# Side-chain preferences at a minibinder's interface with a Sphingomonadales ATPase

The starting design is a 79-residue helical minibinder that rests its second and third helices against an ATPase from Sphingomonadales.

Target sequence, possibly a single domain: MADTITAETLRFERELAAPVETVWQYLIDPELRARWFMGGPTEAREGGKLGFTFAHEDLSDDDVPNPERYAGNQGKAWSETITRIEPPHLLAFTWNDGDAGEVTIELAEAGAVRTTLTLTHAGLRGAPDAKNFGGGWGAHLAVLEKRLAGERVANFWTLHAEAEARAVAALG

Starting binder: SFVEEVAEKLEEIEEKYDDYENYEEGVDAVLELKEEVREKYAELGLEDSEEYKEIMELINEVLSEFSMYVYFGYDPRKR

Computed backbone of the complex, before any changes:
């Protein structure tokens, strides 16, 4: 399935090489989430905090420093609010405290060791959000796929550049 | 002082690029200033000075305010 990237909404669908319960742990366990996205203090309940620390130099298995434009981001931390949670199938949370919309992640069993993940980011503020968040989610989901498949992620920033290019192309 | 001049330029950049629609231009403006400062201190032979380190920390802090917004939509200036 092709990704949906518009000025209002992003939707990604991915088949992951792991059981639903494993994928769920990669969403709510801060150490496992840090392997593909961002870890941080996590209160896995409605209204709970979902914490994030920018540590993107840790996403590459090779020694790849953050690009200069993002060098100041390393170590920055914040949190969003969990708006809905139904283990092991649904996690939804705010983005920029709601000002940049809401992210919903849904997990469905696709086999004993396979999961369909659907990520929807609604409430975008326009094309800049679609490019930036579309690039980010595309790259991070590629890392998640690789981690669950046991594959190396040599260079996160290559994945990010590729995902951003796809988002720009989709917005046309 | 030169540190004060750089701080003033950073304030001007923050005032000019004050909307999420132009924050990417803000990143570019800060990076341009960063390269100008880097070149100046290289010409002076002062890349190891404490003053240079102080200026680069200041530049990088402002850079992160734009870059966190560009990457995540997070606006640290909403305090």
């Amino acid at each position: 399935m092709a990704d949906t990237i518009t000025a209002e909404t992003l939707r990604f669908e991915r088949e992951l090489a792991a059981p639903v319960e494993t994928v769920w742990q990669y969403l709510i366990d801060p150490e496992l989430r840090a392997r593909w996205f961002m870890g941080g203090p996590t209160e896995a309940r409605e209204g709970g905090k979902l914490g994030f620390t920018f540590a993107h130099e840790d996403l590459s298995d090779d020694d790849v420093p953050n690009p200069e434009r993002y060098a100041g981001n390393q170590g920055k931390a914040w949190s969003e609010t969990i708006t809905r949670i139904e283990p092991p199938h649904l996690l939804a949370f705010t983005w920029n405290d709601g000002d940049a919309g809401e992210v919903t992640i849904e997990l469905a069993e696709a086999g004993a060791v396979r999961t369909t993940l659907t990520l929807t980011h609604a409430g975008l503020r326009g094309a800049p959000d679609a490019k930036n968040f579309g690039g980010g989610w595309g790259a991070h989901l590629a890392v998640l796929e690789k981690r669950l498949a046991g594959e190396r992620v040599a260079n996160f920033w290559t994945l990010h550049a590729e995902a951003e290019a796809r988002a720009v192309a989709a917005l046309g | 002082s030169f540190v004060e001049e750089v701080a003033e330029k950073l304030e001007e950049i923050e005032e000019k690029y004050d909307d999420y629609e132009n924050y990417e231009e803000g990143v570019d403006a800060v990076l341009e200033l960063k390269e100008e400062v880097r070149e100046k201190y290289a010409e002076l032979g002062l890349e190891d000075s404490e003053e240079y380190k102080e200026i680069m920390e200041l530049i990088n802090e402002v850079l992160s305010e734009f870059s966190m917004y560009v990457y995540f939509g997070y606006d640290p200036r909403k305090r």

All structures and outcomes described here are model predictions, untested by experiment.

The binder's helix 2 supplies charge pairs, joining E24 to target K131, D28 to target R69, and K34 and R38 to target E68. At the end of helix 3, Y71 and F72 lie among the target's aromatic side chains. Each variant alters the best binder so far, called the template.

## 1. M68→F and V70→E

In helix 3, M68 lies against target N73, K76 and W78, while the V70 backbone hydrogen-bonds to target N132. The variant comes out ahead in the prediction and becomes the template.

F68 keeps those neighbours and adds a backbone hydrogen bond to target N73. E70 retains its backbone bond and gains a salt bridge to target R69. A rigid ring beside tryptophan and a new charge pair could each contribute.

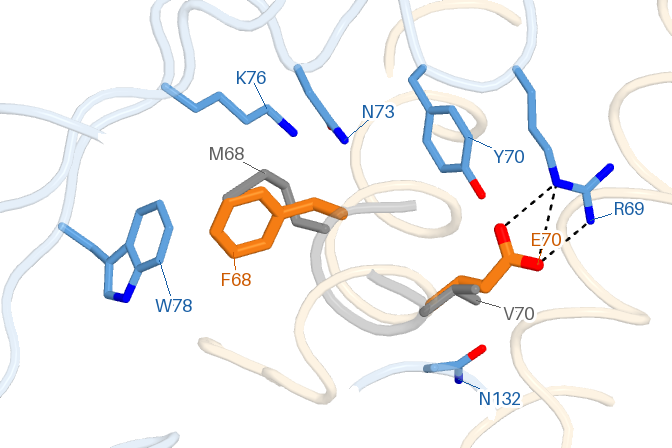
M68→F and V70→E near target R69, N73 and W78, with old side chains gray, new ones orange and target residues blue. These views use one predicted model apiece and draw its polar contacts as dashes; the text follows the consensus of the predictions, so the two can differ.

## 2. E24→D, L44→E and D75→Q

In helix 2, E24 bonds to target R69 and K131, and L44 has no lasting contact. Loop residue D75 grazes target N96. The prediction puts this variant ahead, and all three substitutions are carried forward.

D24 preserves its bonds, E44 remains free, and Q75 also brushes target R125. Binder R77 gains a salt bridge to target D99, but other loop bonds disappear, leaving no clear explanation.

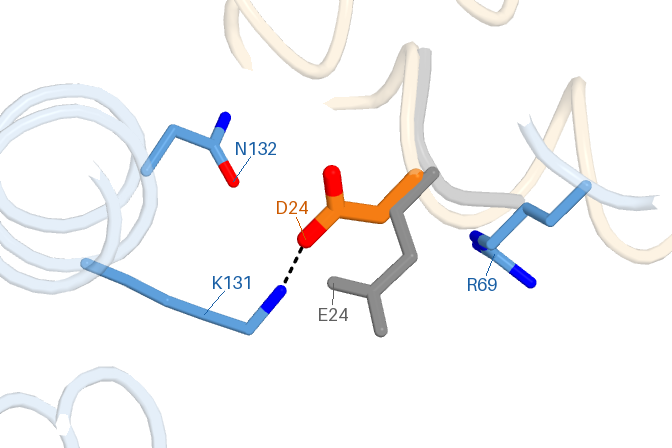
E24→D beside target R69, K131 and N132.

## 3. E21→Y, F68→L and Y71→Q

Loop residue E21 skims target P128, and F68 rests on target N73, K76 and W78. Y71 nestles among target F54, H56, Y70, W157 and H160. This variant comes out far behind.

Although Y21 bonds to the backbone of target R125, L68 loses target W78 and Q71 retains only target Y70. Lost aromatic packing probably outweighs the new bond.

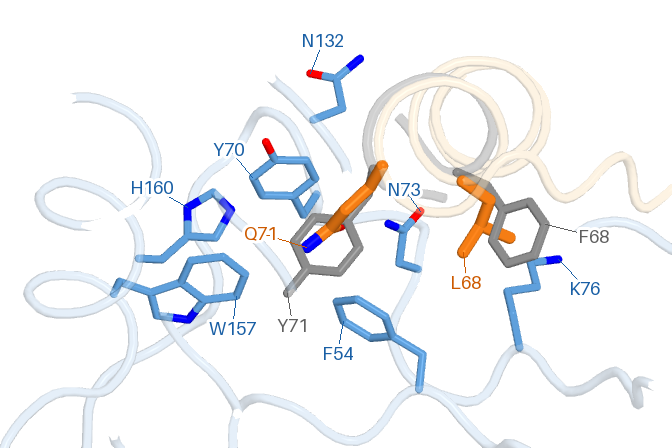
Y71→Q and F68→L with target F54, Y70, K76 and W157.

## 4. F68→T and Q75→N

The F68 ring reaches target W78, while Q75 lightly meets target N96 and R125. Together, the substitutions fall far behind the template in the prediction.

T68 hydrogen-bonds to target N73 and K76 but misses the tryptophan, and N75 stays peripheral. Polar bonds appear to be poor compensation for a broad nonpolar surface here.

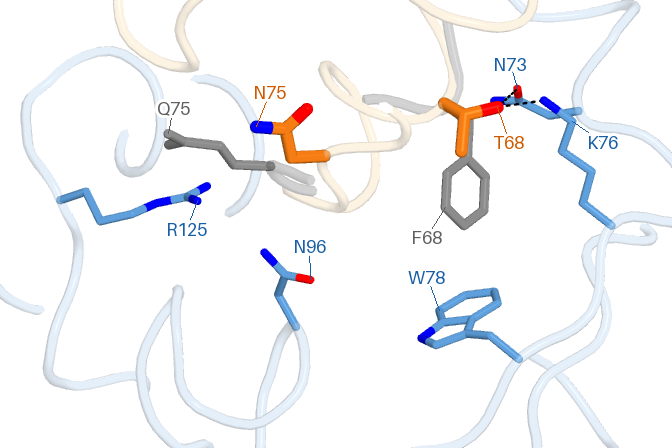
F68→T and Q75→N near target K76, W78 and N96.

## 5. E21→K, E65→M and R77→E

E21 and helix 3 residue E65 only graze target P128 and K76, respectively. In the final loop, R77 pairs with target D97 and D99. The variant comes out about level, so the template stays.

K21 settles against target P128, M65 remains marginal, and E77 loses the salt bridges. These bridges may be dispensable, unless the other substitutions offset their loss.

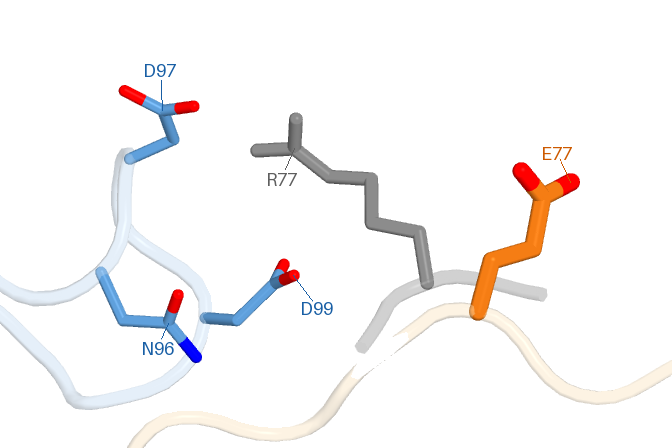
R77→E beside target N96, D97 and D99.

## 6. E65→K, F68→M, F72→H and Q75→V

E65 and Q75 are peripheral, whereas F68 contacts target W78 and F72 sits among target M38, F54, W78 and W95. The prediction places this combination far behind.

K65 loses contact, V75 stays marginal, and M68 keeps its packing partners. H72 holds only target W78, suggesting that a smaller, polar ring suits this hydrophobic cluster poorly.

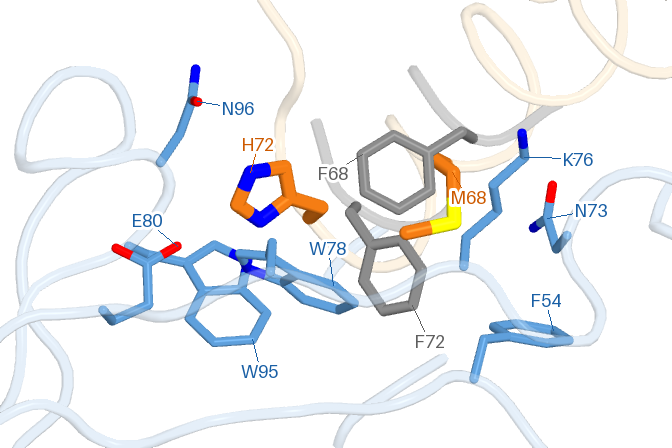
F72→H and F68→M with target F54, W78 and W95.

## 7. S64→R, S67→K and E70→A

Along helix 3, S64 adjoins target G72, S67 bonds to the backbone of target R69, and E70 pairs with that arginine's side chain. The variant comes out far behind.

Its placement is too uncertain to assign contacts. Long, positive side chains may crowd the interface and repel target R69 and K76, but this is conjecture.

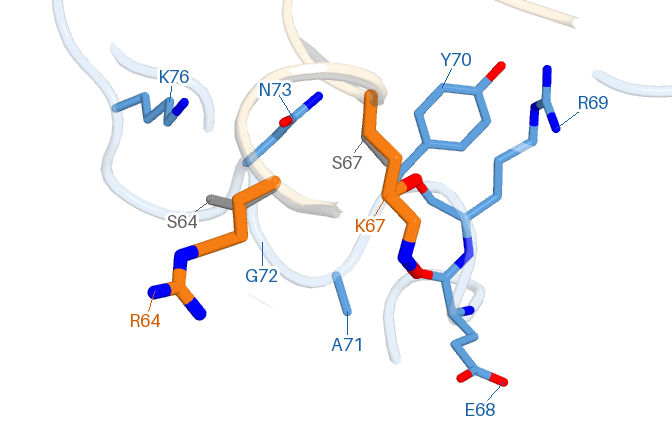
S67→K and S64→R with target R69, G72 and K76.

## 8. Y20→P, E70→V and F72→L

Loop residue Y20 leans on target R125 and bonds to its backbone. E70 pairs with target R69, and F72 occupies the hydrophobic cluster. In the prediction, the result trails the template by a wide margin.

P20 loses contact, V70 lacks the salt bridge, and L72 no longer reaches the side chains of target F54 and W95. Hydrophobicity alone may be insufficient at binder position 72, although any of these losses could matter.

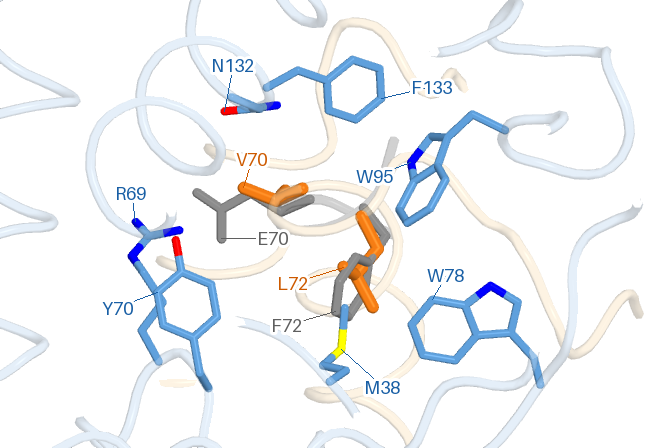
F72→L and E70→V near target M38, R69 and W95.

## 9. E70→G and F72→S

E70 links target R69 and N132, while F72 lies against target M38 and its aromatic neighbours. This pair comes out far behind.

G70 only brushes the target. S72 keeps the backbone bond to target W95 but packs only against target W78. The likely costs are lost packing, a missing charge pair and glycine's tendency to loosen helices.

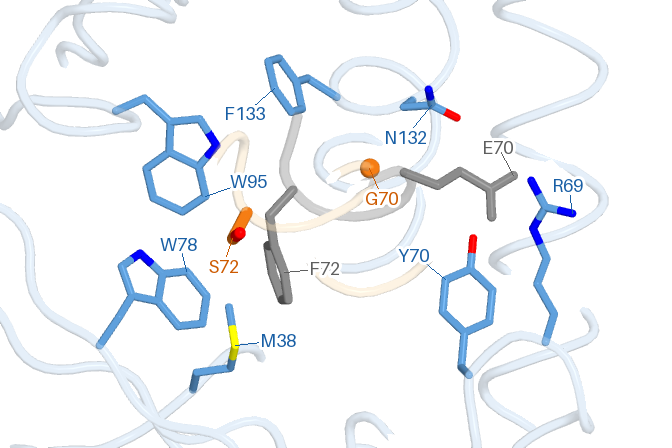
F72→S and E70→G near target R69, W78 and W95.

## 10. V27→E and S64→W

V27, in helix 2, touches target R69. S64 sits against target G72, with a backbone bond to target K76. The prediction leaves this variant far behind.

E27 gains a salt bridge to target R69, but W64 loses the backbone bond, and binder E70 approaches the like-charged target E164. The bulky indole plausibly shifts a closely fitted helix.

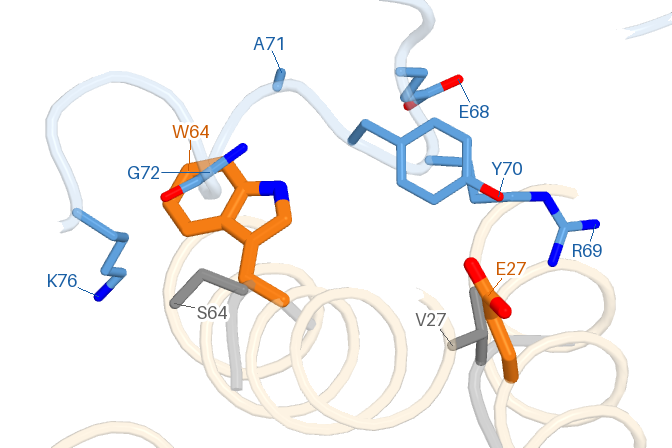
S64→W and V27→E beside target R69, G72 and K76.

## 11. D28→E, K34→E, L63→R and E70→W

D28 and E70 pair with target R69, K34 pairs with target E68, and L63 in helix 3 grazes both partners. The combination comes out far behind.

E28 keeps its bridge, R63 bonds to the backbone of target E68, and W70 trades its bridge for packing against target K131 and N132. E34 now faces the negative charge of target E68, so disrupted charge pairing is a likely cause.

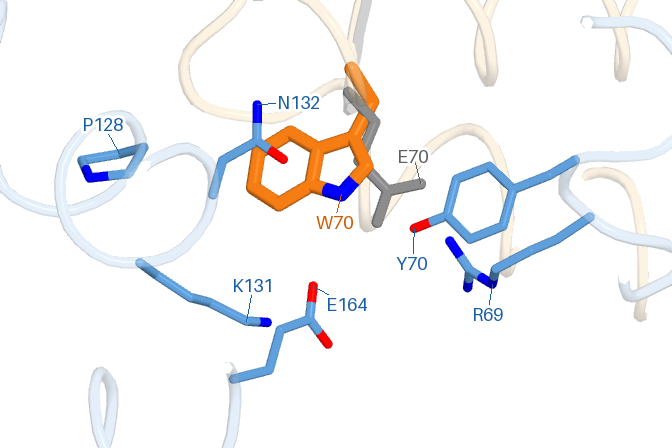
E70→W with target R69, K131 and N132.

## 12. E14→K, A29→K, I55→A and F66→Y

These residues lie in helix 1 (E14), helix 2 (A29) and helix 3 (I55 and F66), none in sustained contact with the target. The variant comes out ahead in the prediction and becomes the template.

The replacements also stay off the interface, and binder Y71 loses a hydrogen bond to target H140. The contacts do not explain the gain, which might arise within the binder's own fold.

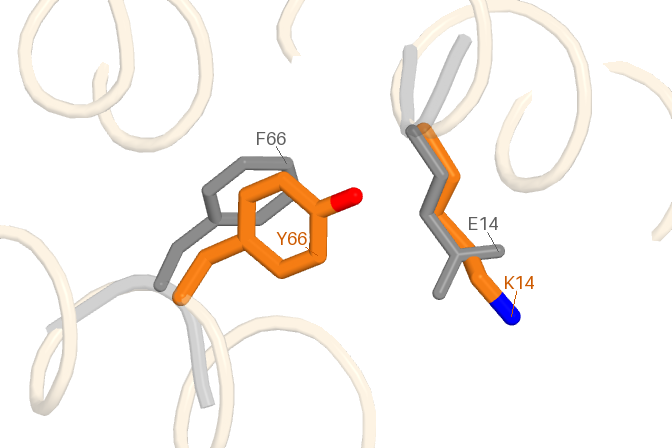
E14→K and F66→Y, with no target residue near enough to draw.

## 13. D24→E, Y66→F, F68→M and Q75→D

D24 bonds to target R69 and K131, Y66 has no target partner, F68 meets target W78, and Q75 is peripheral. Restoring their starting identities puts the variant far behind in the prediction.

E24 loses its backbone bond to target R69, M68 keeps the same neighbours, and F66 and D75 make little or no contact. Binder S64 also loses its bonds to target K76. A subtly altered fit is plausible, but no single reversion can be blamed.

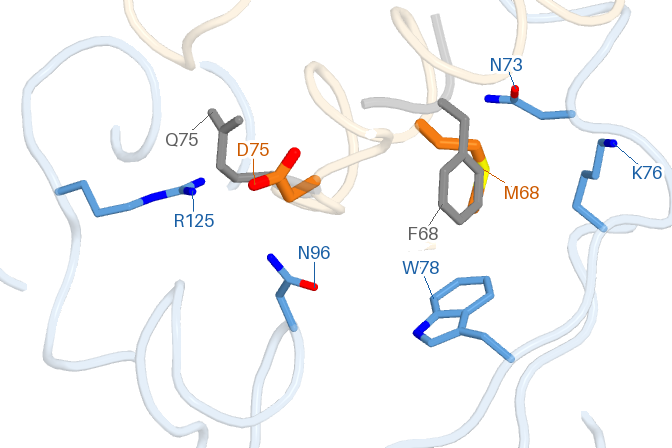
F68→M and Q75→D near target K76, W78 and N96.

## 14. S64→P and E70→S

In this template, S64 hydrogen-bonds to target G72 and K76, and E70 pairs with target R69. The variant comes out far behind.

P64 still touches target G72 but loses the hydrogen bonds, while S70 keeps only its backbone bond. Both losses may count, and proline may also distort helix 3.

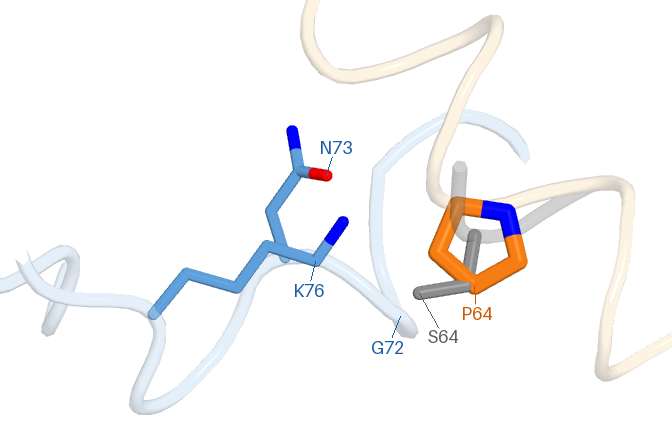
S64→P beside target G72, N73 and K76.

## 15. Y20→H, L31→V, E65→S and R77→K

Y20 engages target R125, and L31 in helix 2 lies across target E68 and R69. E65 skims target K76, while R77 pairs with target D99. The prediction sets this variant far behind.

S65 and K77 preserve those contacts, but H20 loses its hydrogen bond and V31 falls short of the target. The shorter side chains at binder positions 20 and 31 are the likelier causes.

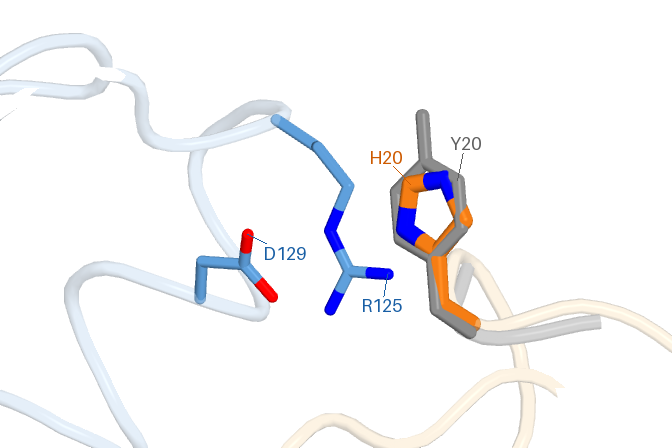
Y20→H beside target R125 and D129.

## What the predictions favor

Variant 12 is the best design overall, far ahead of the start in the prediction. It carries E14→K, E24→D, A29→K, L44→E, I55→A, F66→Y, M68→F, V70→E and D75→Q.

Final binder: SFVEEVAEKLEEIKEKYDDYENYDEGVDKVLELKEEVREKYAEEGLEDSEEYKEAMELINEVLSEYSFYEYFGYQPRKR

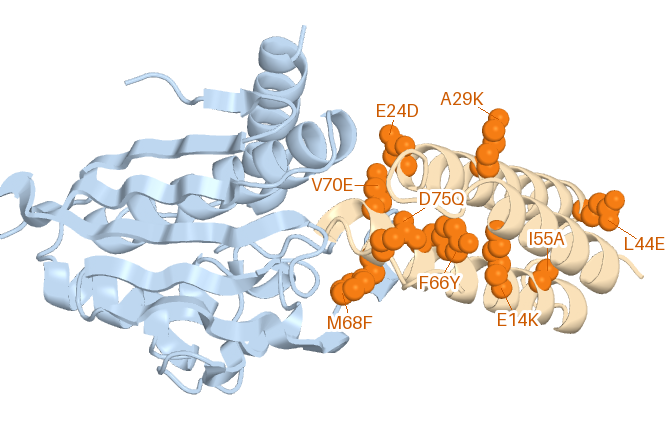
The final complex, with the target pale blue, the binder pale orange and side chains that differ from the start as orange spheres.

Because substitutions always come in groups, individual preferences remain inferences. The predictions favor an aromatic face on binder helix 3, with F68 against target W78, Y71 among target H56, Y70 and W157, and F72 among target M38, F54 and W95. They also favor small, hydrogen-bonding serines at binder positions 64 and 67, where the target backbone comes close.

Around this core, the favored design pairs acidic D28 and E70 with target R69, D24 with target K131, and basic K34 and R38 with target E68. Binder Y20 and L31 add packing, while position 77 appears tolerant. The predictions disfavor variants that replace the core aromatics with smaller or more polar residues, put bulk or proline at binder position 64, remove the charge of binder E70, or set an acid against target E68.